Biochemist: The target is a cytochrome c domain-containing protein from environmental samples, possibly one domain of a longer chain: MDLKRIQLLFLPFLALGAEDFMSNYEYGQMLYNNPRGISCAKCHGEKGEGKFIGQYYKKDKKLKKIVLQEIHGARINDKTLKQIQDSVSKTHDVMPTYSLTDEETKAIYEYLQKIKNKS
Biochemist: The binder is a nanobody, and the first template is: QVQLVESGGGLVQAGGSLRLSCTASGRISSIDIVAWFRQAPGKERDRVSAILWGGDSTWYHDSVKGRFTISRDNAKNTVYLQMNSLKPEDTAVYYCAALVRDEVDPRIKTTYWGQGTQVTVSS

Folding the sequences together gives this model.
Amino acid sequence: MDLKRIQLLFLPFLALGAEDFMSNYEYGQMLYNNPRGISCAKCHGEKGEGKFIGQYYKKDKKLKKIVLQEIHGARINDKTLKQIQDSVSKTHDVMPTYSLTDEETKAIYEYLQKIKNKS
Amino acid sequence: QVQLVESGGGLVQAGGSLRLSCTASGRISSIDIVAWFRQAPGKERDRVSAILWGGDSTWYHDSVKGRFTISRDNAKNTVYLQMNSLKPEDTAVYYCAALVRDEVDPRIKTTYWGQGTQVTVSS
């Protein structure tokens, strides 16, 4: 029996917390692209710059005619953390509600701050 | 609360392929992310790849992009690391790790580790 192999308990499992596991930037990137629902990028662009997502016709009673309405995902790379937290937590217009924690939403916010000026 | 068992390590010639497996058991519904790490003797431990447990988003270290692929089989609660075009510098102990949300307060997250599997790439 080689007892030296017992002393080689590498213990690499010691001392790693959540932040050592993955950076907030990398975590935010993964969540922005898949927040356990429709990707943020699909409607808000790859950098949160805003994006045209669709159109429909509706009757405008003042003009007495059919008008074209466009739907845009808003620019979100210029929003505060609080604005993003509020937007993901409730349904409004075409934007879905997400089950995201404050930590997860903060990771998305920090990702957007870092990516918004990259070409 | 979560147990991780790695398999698939071994000795392979440079240019060869291996597939690592990491099977999770226990409170697997609370898993957030699974990642592969590696550590060679005398070097720091590096994150190799990661995958969201509940989605398809993946992450790769630049040194393995295009050669390694992480994937998940939901029916088997297993995450795979397909390693192609292996190089001697890929020689390391590979660890599966999971970041797991607490049942009571999901803002608290704990990392669980497997025991590791040796990968040796000979020249």
Biochemist: Both chains are numbered sequentially from their first residue. Where do they meet?

Structural biologist: Every structure and every outcome discussed here comes from a structure prediction model, not from an experiment. In the modelled starting complex, the target's Phe21 is the hub. The binder's Ile33, Ala35, Phe37, Ala97, Leu99 and Thr111 all pack against it. Arg47 hydrogen-bonds to the backbone of Phe21 and forms a salt bridge with the target's Glu26. Leu52, Ser57 and Trp59 in and beside CDR2 cover the target's Met30, and Trp113 rests on its Leu16. Close by is an acidic stretch of the target, Asp102 to Glu104.

Biochemist: Take A50L + G55R, both in CDR2, with K109L in CDR3. What happens?

Structural biologist: This mutant scores below the template, which stays. Ala50 only grazes the target's Met22 and Met30, Gly55 has no steady contact, and Lys109 lightly touches Ala18, Tyr27 and Glu103. The mutant's pose is too uncertain to read new contacts from. Losing a positive charge near Glu103 may contribute, but the three substitutions can't be separated.

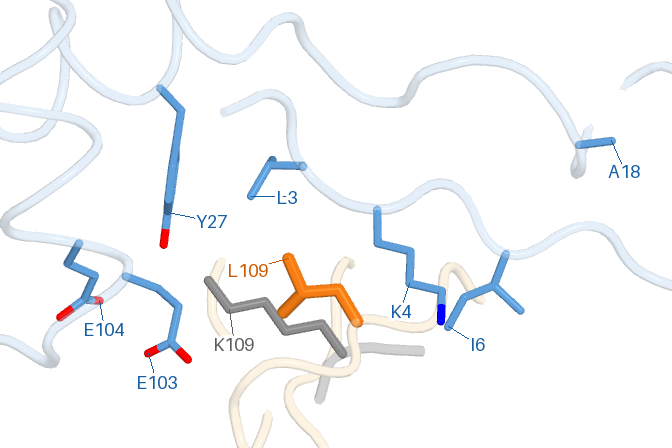
Close-up of K109L, with the old side chain gray, the new one orange and the target's residues blue, among them Ala18, Tyr27, Glu103 and Glu104. The close-ups each come from a single predicted structure, whose polar contacts are dashed; only those that persist from model to model count as bonds in the text.

Biochemist: Now S57Y alone, a small CDR2 side chain exchanged for a large aromatic one.

Structural biologist: It scores level with the template, which is kept. Ser57 hydrogen-bonds to the backbone of the target's Met30 and packs on Met30 and Asn34. Tyr57 still packs on Met30, but touches Asn33 instead and hydrogen-bonds to Gln29. Elsewhere, the binder's Asp32 gains a salt bridge with the target's Arg36. The gains and losses plausibly cancel.

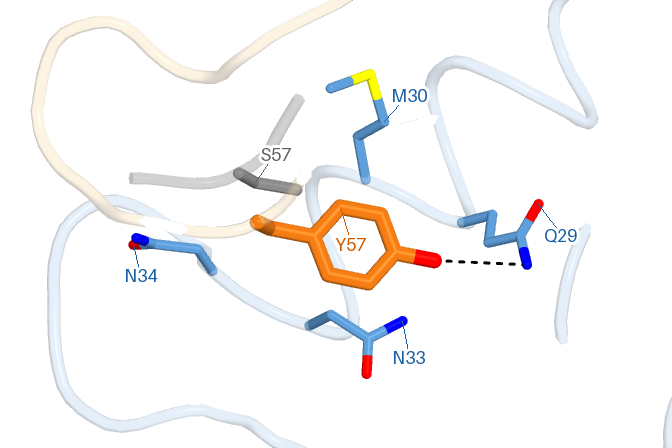
Close-up of S57Y with the target's Gln29, Met30, Asn33 and Asn34.

Biochemist: R101N, in CDR3, removes a positive charge. Does that matter?

Structural biologist: Hardly: the prediction is about even, and the template is unchanged. Arg101 has only a glancing contact with the target's Glu104, and Asn101 has no steady one. Since so little contact is lost, a flat result is reasonable.

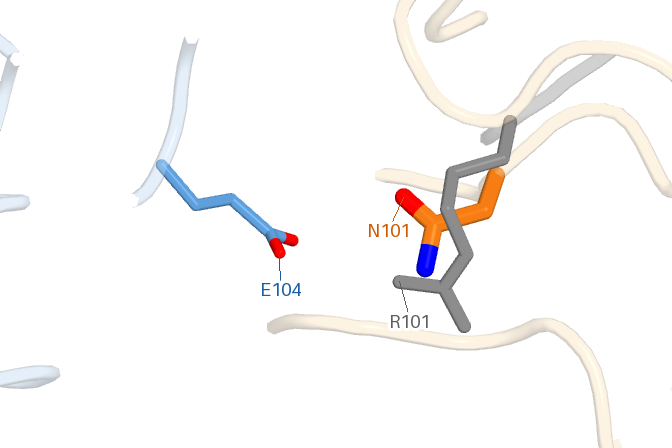
Close-up of R101N with the target's Glu104.

Biochemist: And D56E, which keeps the charge in CDR2 but lengthens the side chain?

Structural biologist: No real change here either, so the template stands. Asp56 brushes the target's Asn34, while Glu56 brushes Asn34 and Arg36. The charge is the same and both contacts are slight, which probably explains the result.

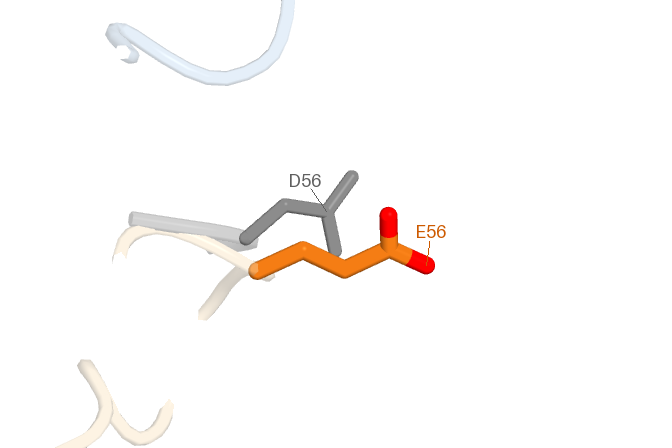
Close-up of D56E, the old binder laid onto the new pose, with no target residue close enough to be drawn.

Biochemist: L99S puts a small polar residue in CDR3 where there was a greasy one.

Structural biologist: It scores above the template and becomes the new one. Leu99 packs on the target's Ala18 and Phe21, whereas Ser99 keeps only Phe21. The listed contacts shrink, so they don't explain the predicted gain.

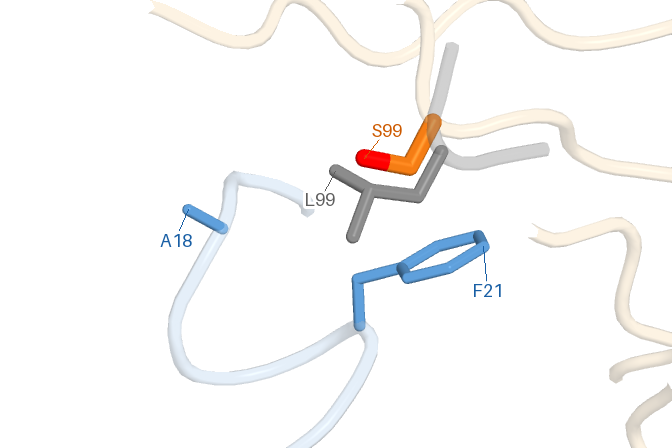
Close-up of L99S with the target's Ala18 and Phe21.

Biochemist: On that Ser99 template, consider T111V, near the end of CDR3.

Structural biologist: The mutant matches the template without beating it, so nothing is carried forward. Thr111 and Val111 both pack on the target's Phe21. They are similar in size, and in this pose the threonine has no hydrogen bond to lose, which fits the even score.

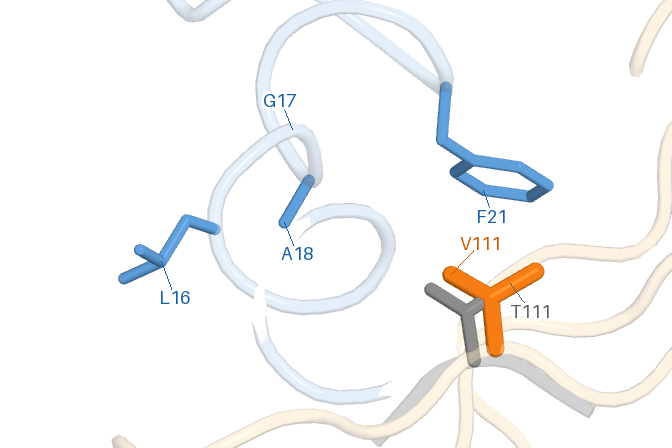
Close-up of T111V with the target's Leu16, Gly17, Ala18 and Phe21.

Biochemist: Next come I31G in CDR1 and S99L + K109R in CDR3, made together. Leucine returns at 99.

Structural biologist: The trio is predicted to strengthen binding and becomes the template. Ile31 had no steady contact, while Gly31 makes a backbone hydrogen bond to the target's Tyr27. Leu99 packs on Phe21, as Ser99 did. Lys109 had a salt bridge with Glu103; Arg109 packs on Tyr27 instead. Gly55 also gains a backbone hydrogen bond to Asn34, though Asp32 loses its contacts with Tyr27. The new bonds may help, but no single substitution can be credited.

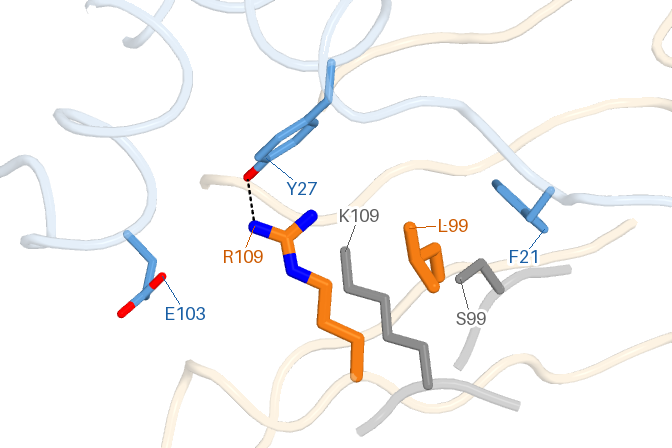
Close-up of K109R and S99L with the target's Phe21, Tyr27 and Glu103.

Biochemist: What if three CDR3 arginines go at once: R101N + R107V + R109V?

Structural biologist: That scores far below the template, which remains. In the template, Arg101 packs on the target's Thr101 and forms a salt bridge with Glu104, Arg107 packs on Glu103, and Arg109 packs on Tyr27. The mutant has no dependable pose. Stripping three positive charges from beside an acidic stretch is a likely reason, though the shares are unknown.

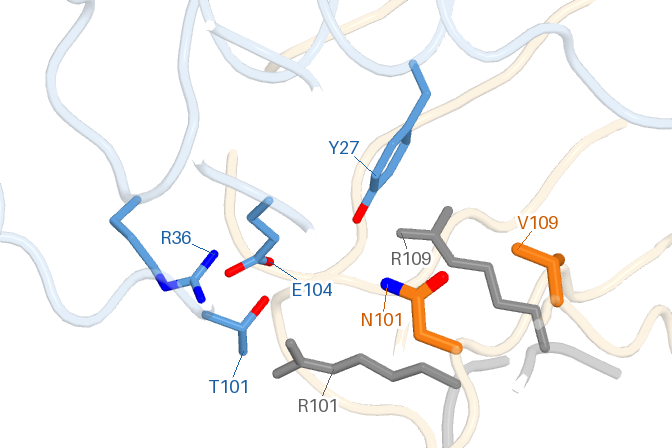
Close-up of R101N and R109V, the variant laid onto the earlier design's pose, with the target's Tyr27, Arg36, Thr101 and Glu104.

Biochemist: Then A35G in CDR1 with L99E + R101K in CDR3?

Structural biologist: Predicted binding weakens, and the template holds. Ala35 packs on the target's Phe21, but Gly35 only skims it. Glu99 still packs on Phe21 and hydrogen-bonds to its backbone, yet sits near the like-charged Asp20. Lys101 gives up Arg101's contacts with Thr101 and Glu104. Repulsion at Asp20 may contribute, but the mutant doesn't isolate it.

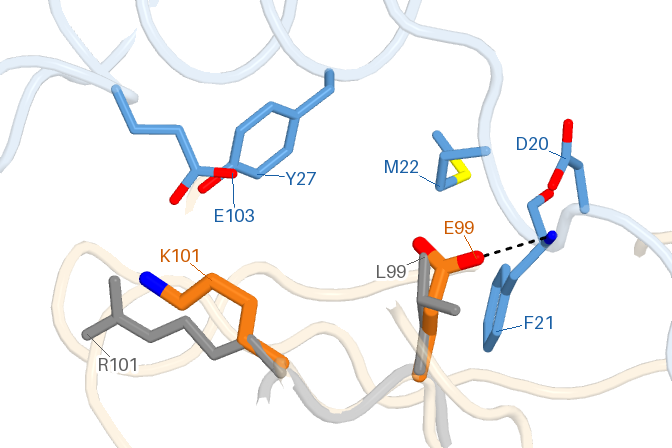
Close-up of R101K and L99E, the old binder laid onto the new pose, with the target's Asp20, Phe21, Met22, Tyr27 and Glu103.

Biochemist: G31Y + G55L + R109Y would fill two glycine positions and replace an arginine.

Structural biologist: The mutant falls far below the template, so all three are dropped. Gly31 and Gly55 make backbone hydrogen bonds to the target's Tyr27 and Asn34, and Arg109 packs on Tyr27. No reliable pose emerges to show what replaces them. Added bulk at the glycines may disturb those close approaches, but the cause isn't isolated.

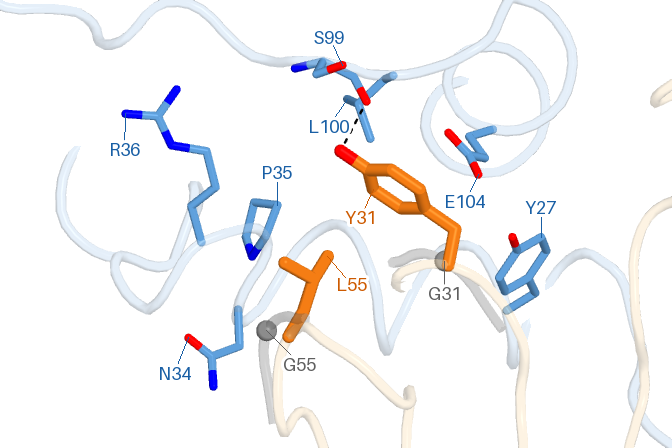
Close-up of G31Y and G55L with the target's Tyr27, Asn34, Pro35, Arg36 and Glu104 among the residues drawn.

Biochemist: And S30W + G55F + T111G, which adds two large aromatics and removes a side chain?

Structural biologist: Again the score is far lower, and the template is retained. Ser30 packs on the target's Arg36, Gly55 has its backbone bond to Asn34, and Thr111 packs on Phe21. The model can't place the mutant with confidence. Crowding from the aromatics is one possible reason, and the lost threonine is another.

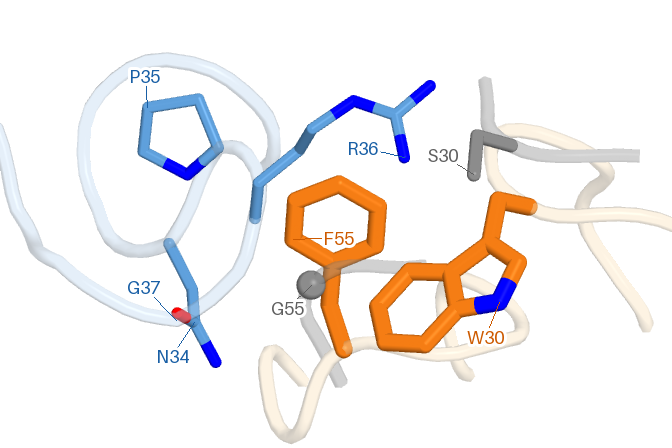
Close-up of G55F and S30W with the target's Asn34, Pro35, Arg36 and Gly37.

Biochemist: Try S57Y by itself again, now on the template with Gly31, Leu99 and Arg109.

Structural biologist: This time it scores far below the template, which doesn't change. Tyr57 packs on the target's Met30 and Asn33 but lacks Ser57's hydrogen bond to the Met30 backbone. The backbone bonds from Gly31 to Tyr27 and from Gly55 to Asn34 vanish too. The larger side chain may be disrupting bonds that the first template never had.

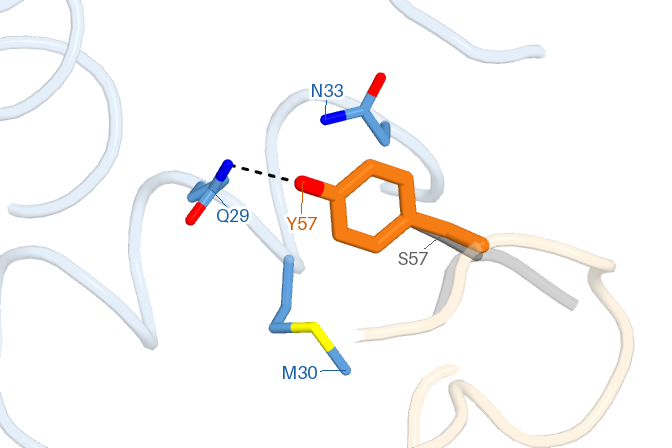
Close-up of S57Y, the old binder laid onto the new pose, with the target's Gln29, Met30 and Asn33.

Biochemist: What about S57Y together with V104Y + R107W in CDR3?

Structural biologist: That combination scores above the template and replaces it. The binder's pose shifts. Tyr57 packs on the target's Met30 and Asn34, and Trp107 covers Asp102, Glu103 and Lys106, where Arg107 packed only on Glu103. Arg109 gains salt bridges with Glu103 and Glu104. Tyr104, like Val104, has no steady contact. Gly31's bond to Tyr27 is lost, so the broader CDR3 contact may be what compensates, but the credit belongs to the set.

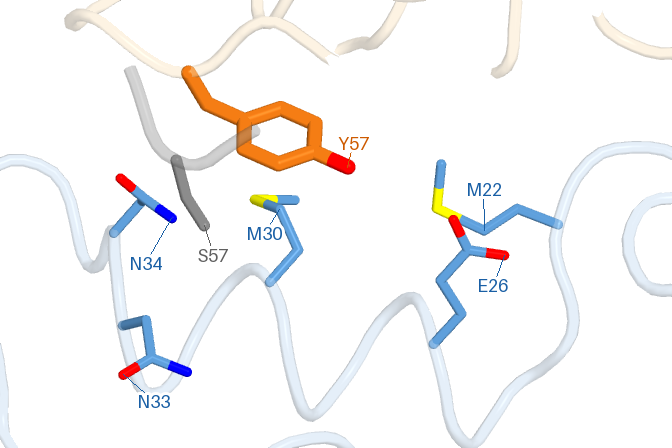
Close-up of S57Y with the target's Met22, Glu26, Met30, Asn33 and Asn34.

Biochemist: Does T111V behave differently on this new template?

Structural biologist: Yes, it is now predicted to weaken binding greatly, and the template stays. Here Thr111 hydrogen-bonds to the backbone of the target's Leu16 as well as packing on Phe21. Val111 keeps the packing but cannot make that side-chain bond. Arg109 also loses its hydrogen bond to Tyr27 and its salt bridge with Glu104. The missing hydroxyl is a sensible explanation.

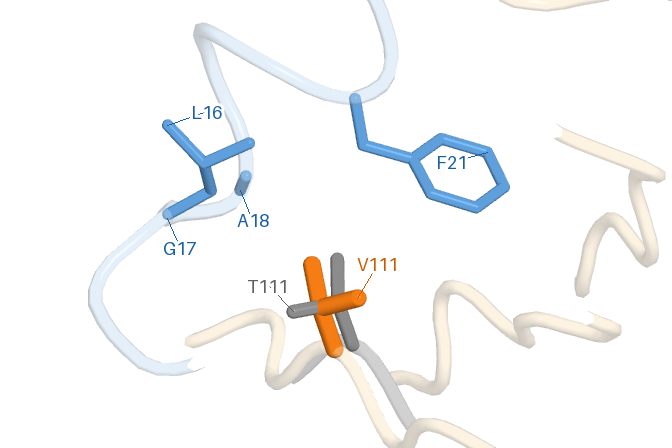
Close-up of T111V with the target's Leu16, Gly17, Ala18 and Phe21.

Biochemist: Now G31D in CDR1 with L52T + W59Y in and beside CDR2.

Structural biologist: The mutant drops far below the template and is set aside. Gly31 lightly touches the target's Tyr27, Arg36 and Glu104, Leu52 packs on Met30, and Trp59 grazes Glu26. The new pose is not trustworthy. Trading leucine for a smaller, more polar threonine against Met30 could hurt, but the other two changes are not ruled out.

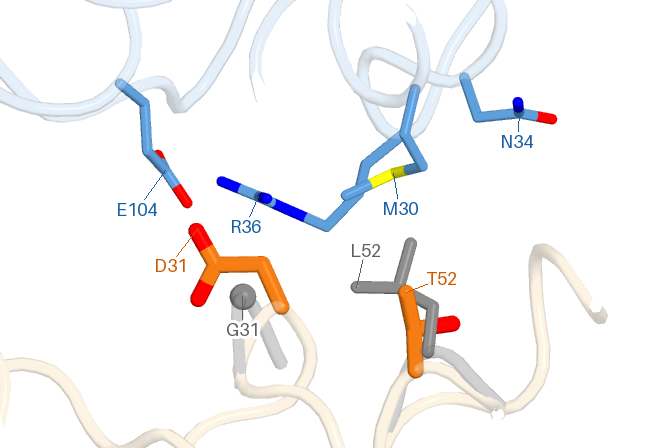
Close-up of L52T and G31D, the variant laid onto the earlier design's pose, with the target's Met30, Asn34, Arg36 and Glu104.

Biochemist: And G31Y with A98M + W107N?

Structural biologist: Far below again, with no change of template. Tyr31 gains plenty, packing on the target's Pro35, Arg36 and Glu104, among others, and hydrogen-bonding to the backbone of Ser99. Met98 grazes Phe21 just as Ala98 did. Asn107 keeps Glu103 but loses Trp107's packing on Asp102 and Lys106. The pose shifts, and losing that aromatic surface may outweigh the gains, though the contacts don't settle it.

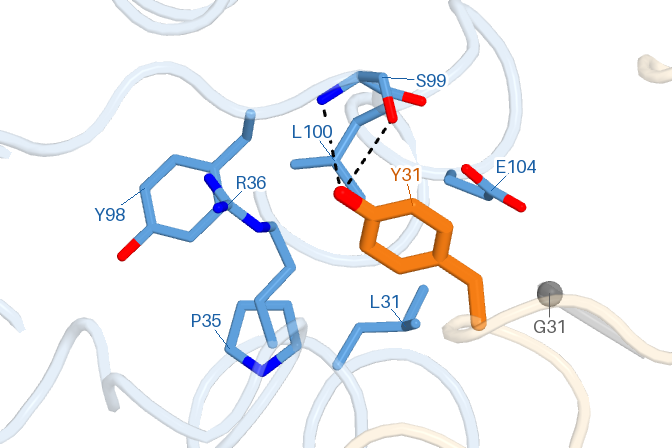
Close-up of G31Y with the target's Leu31, Pro35, Arg36, Ser99 and Glu104 among the residues drawn.

Biochemist: How does L99R alone do?

Structural biologist: It scores far below the template, which is kept. Leu99 packs on the target's Ala18 and Phe21. Arg99 keeps Phe21 and hydrogen-bonds to the Met22 backbone, but loses Ala18, and Arg109 loses its salt bridge with Glu104. A long charged side chain probably suits this greasy patch poorly.

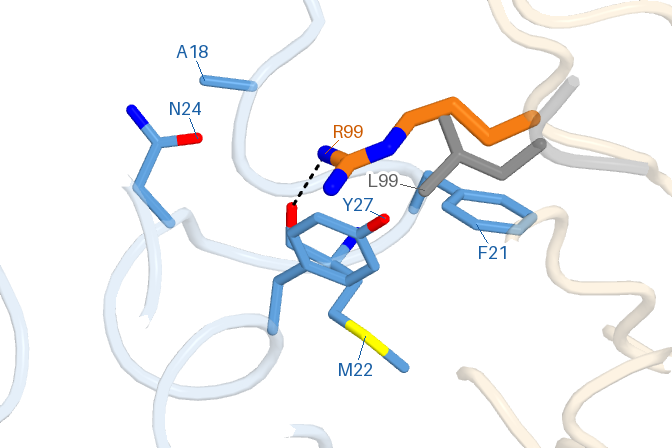
Close-up of L99R with the target's Ala18, Phe21, Met22, Asn24 and Tyr27.

Biochemist: So which design finishes as the overall best?

Structural biologist: The one carrying I31G + S57Y + V104Y + R107W + K109R relative to the start. It scores far above the starting design, with moderate confidence in its modelled interface: QVQLVESGGGLVQAGGSLRLSCTASGRISSGDIVAWFRQAPGKERDRVSAILWGGDYTWYHDSVKGRFTISRDNAKNTVYLQMNSLKPEDTAVYYCAALVRDEYDPWIRTTYWGQGTQVTVSS

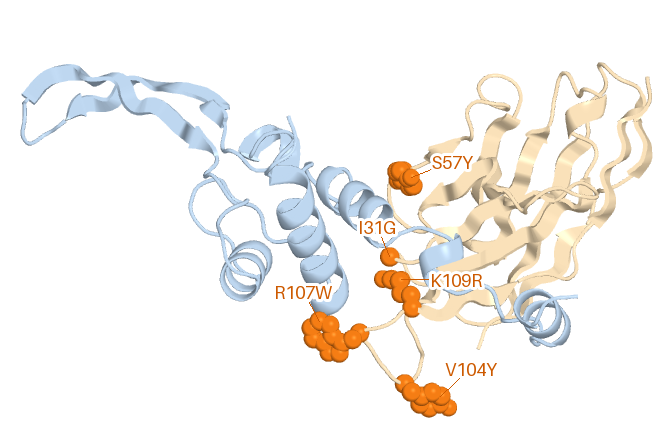
The whole final complex, target pale blue and binder pale orange, with the side chains that differ from the start as orange spheres.

Biochemist: What does this target want from a binder, then?

Structural biologist: The predictions favor a greasy centre with a positively charged, partly aromatic edge. Around the target's Phe21, keep small or greasy side chains at 33, 35, 37 and 97. At 99, leucine serves the final design and serine did well in an earlier one, but arginine fares badly alone and glutamate does so in company. At 111, favor threonine: valine is harmless only where the hydrogen bond to Leu16 is absent.

Biochemist: And the edges?

Structural biologist: Keep Arg47 for Glu26 and the Phe21 backbone, and Leu52 for Met30. Facing the acidic stretch, arginine at 109 and tryptophan at 107 look favorable, though both arrived with other changes. Arg101 is less certain, since losing it alone cost nothing in the starting design. Tyrosine at 57 depends on its surroundings: neutral at first, harmful later, and part of a winning set with Tyr104 and Trp107. Glycine seems the safer choice at 31 and 55, where every larger replacement tried on a glycine came in a losing group. Above all, the predictions favor avoiding charge at 99 and the loss of several CDR3 arginines together, and retesting a substitution whenever the template changes.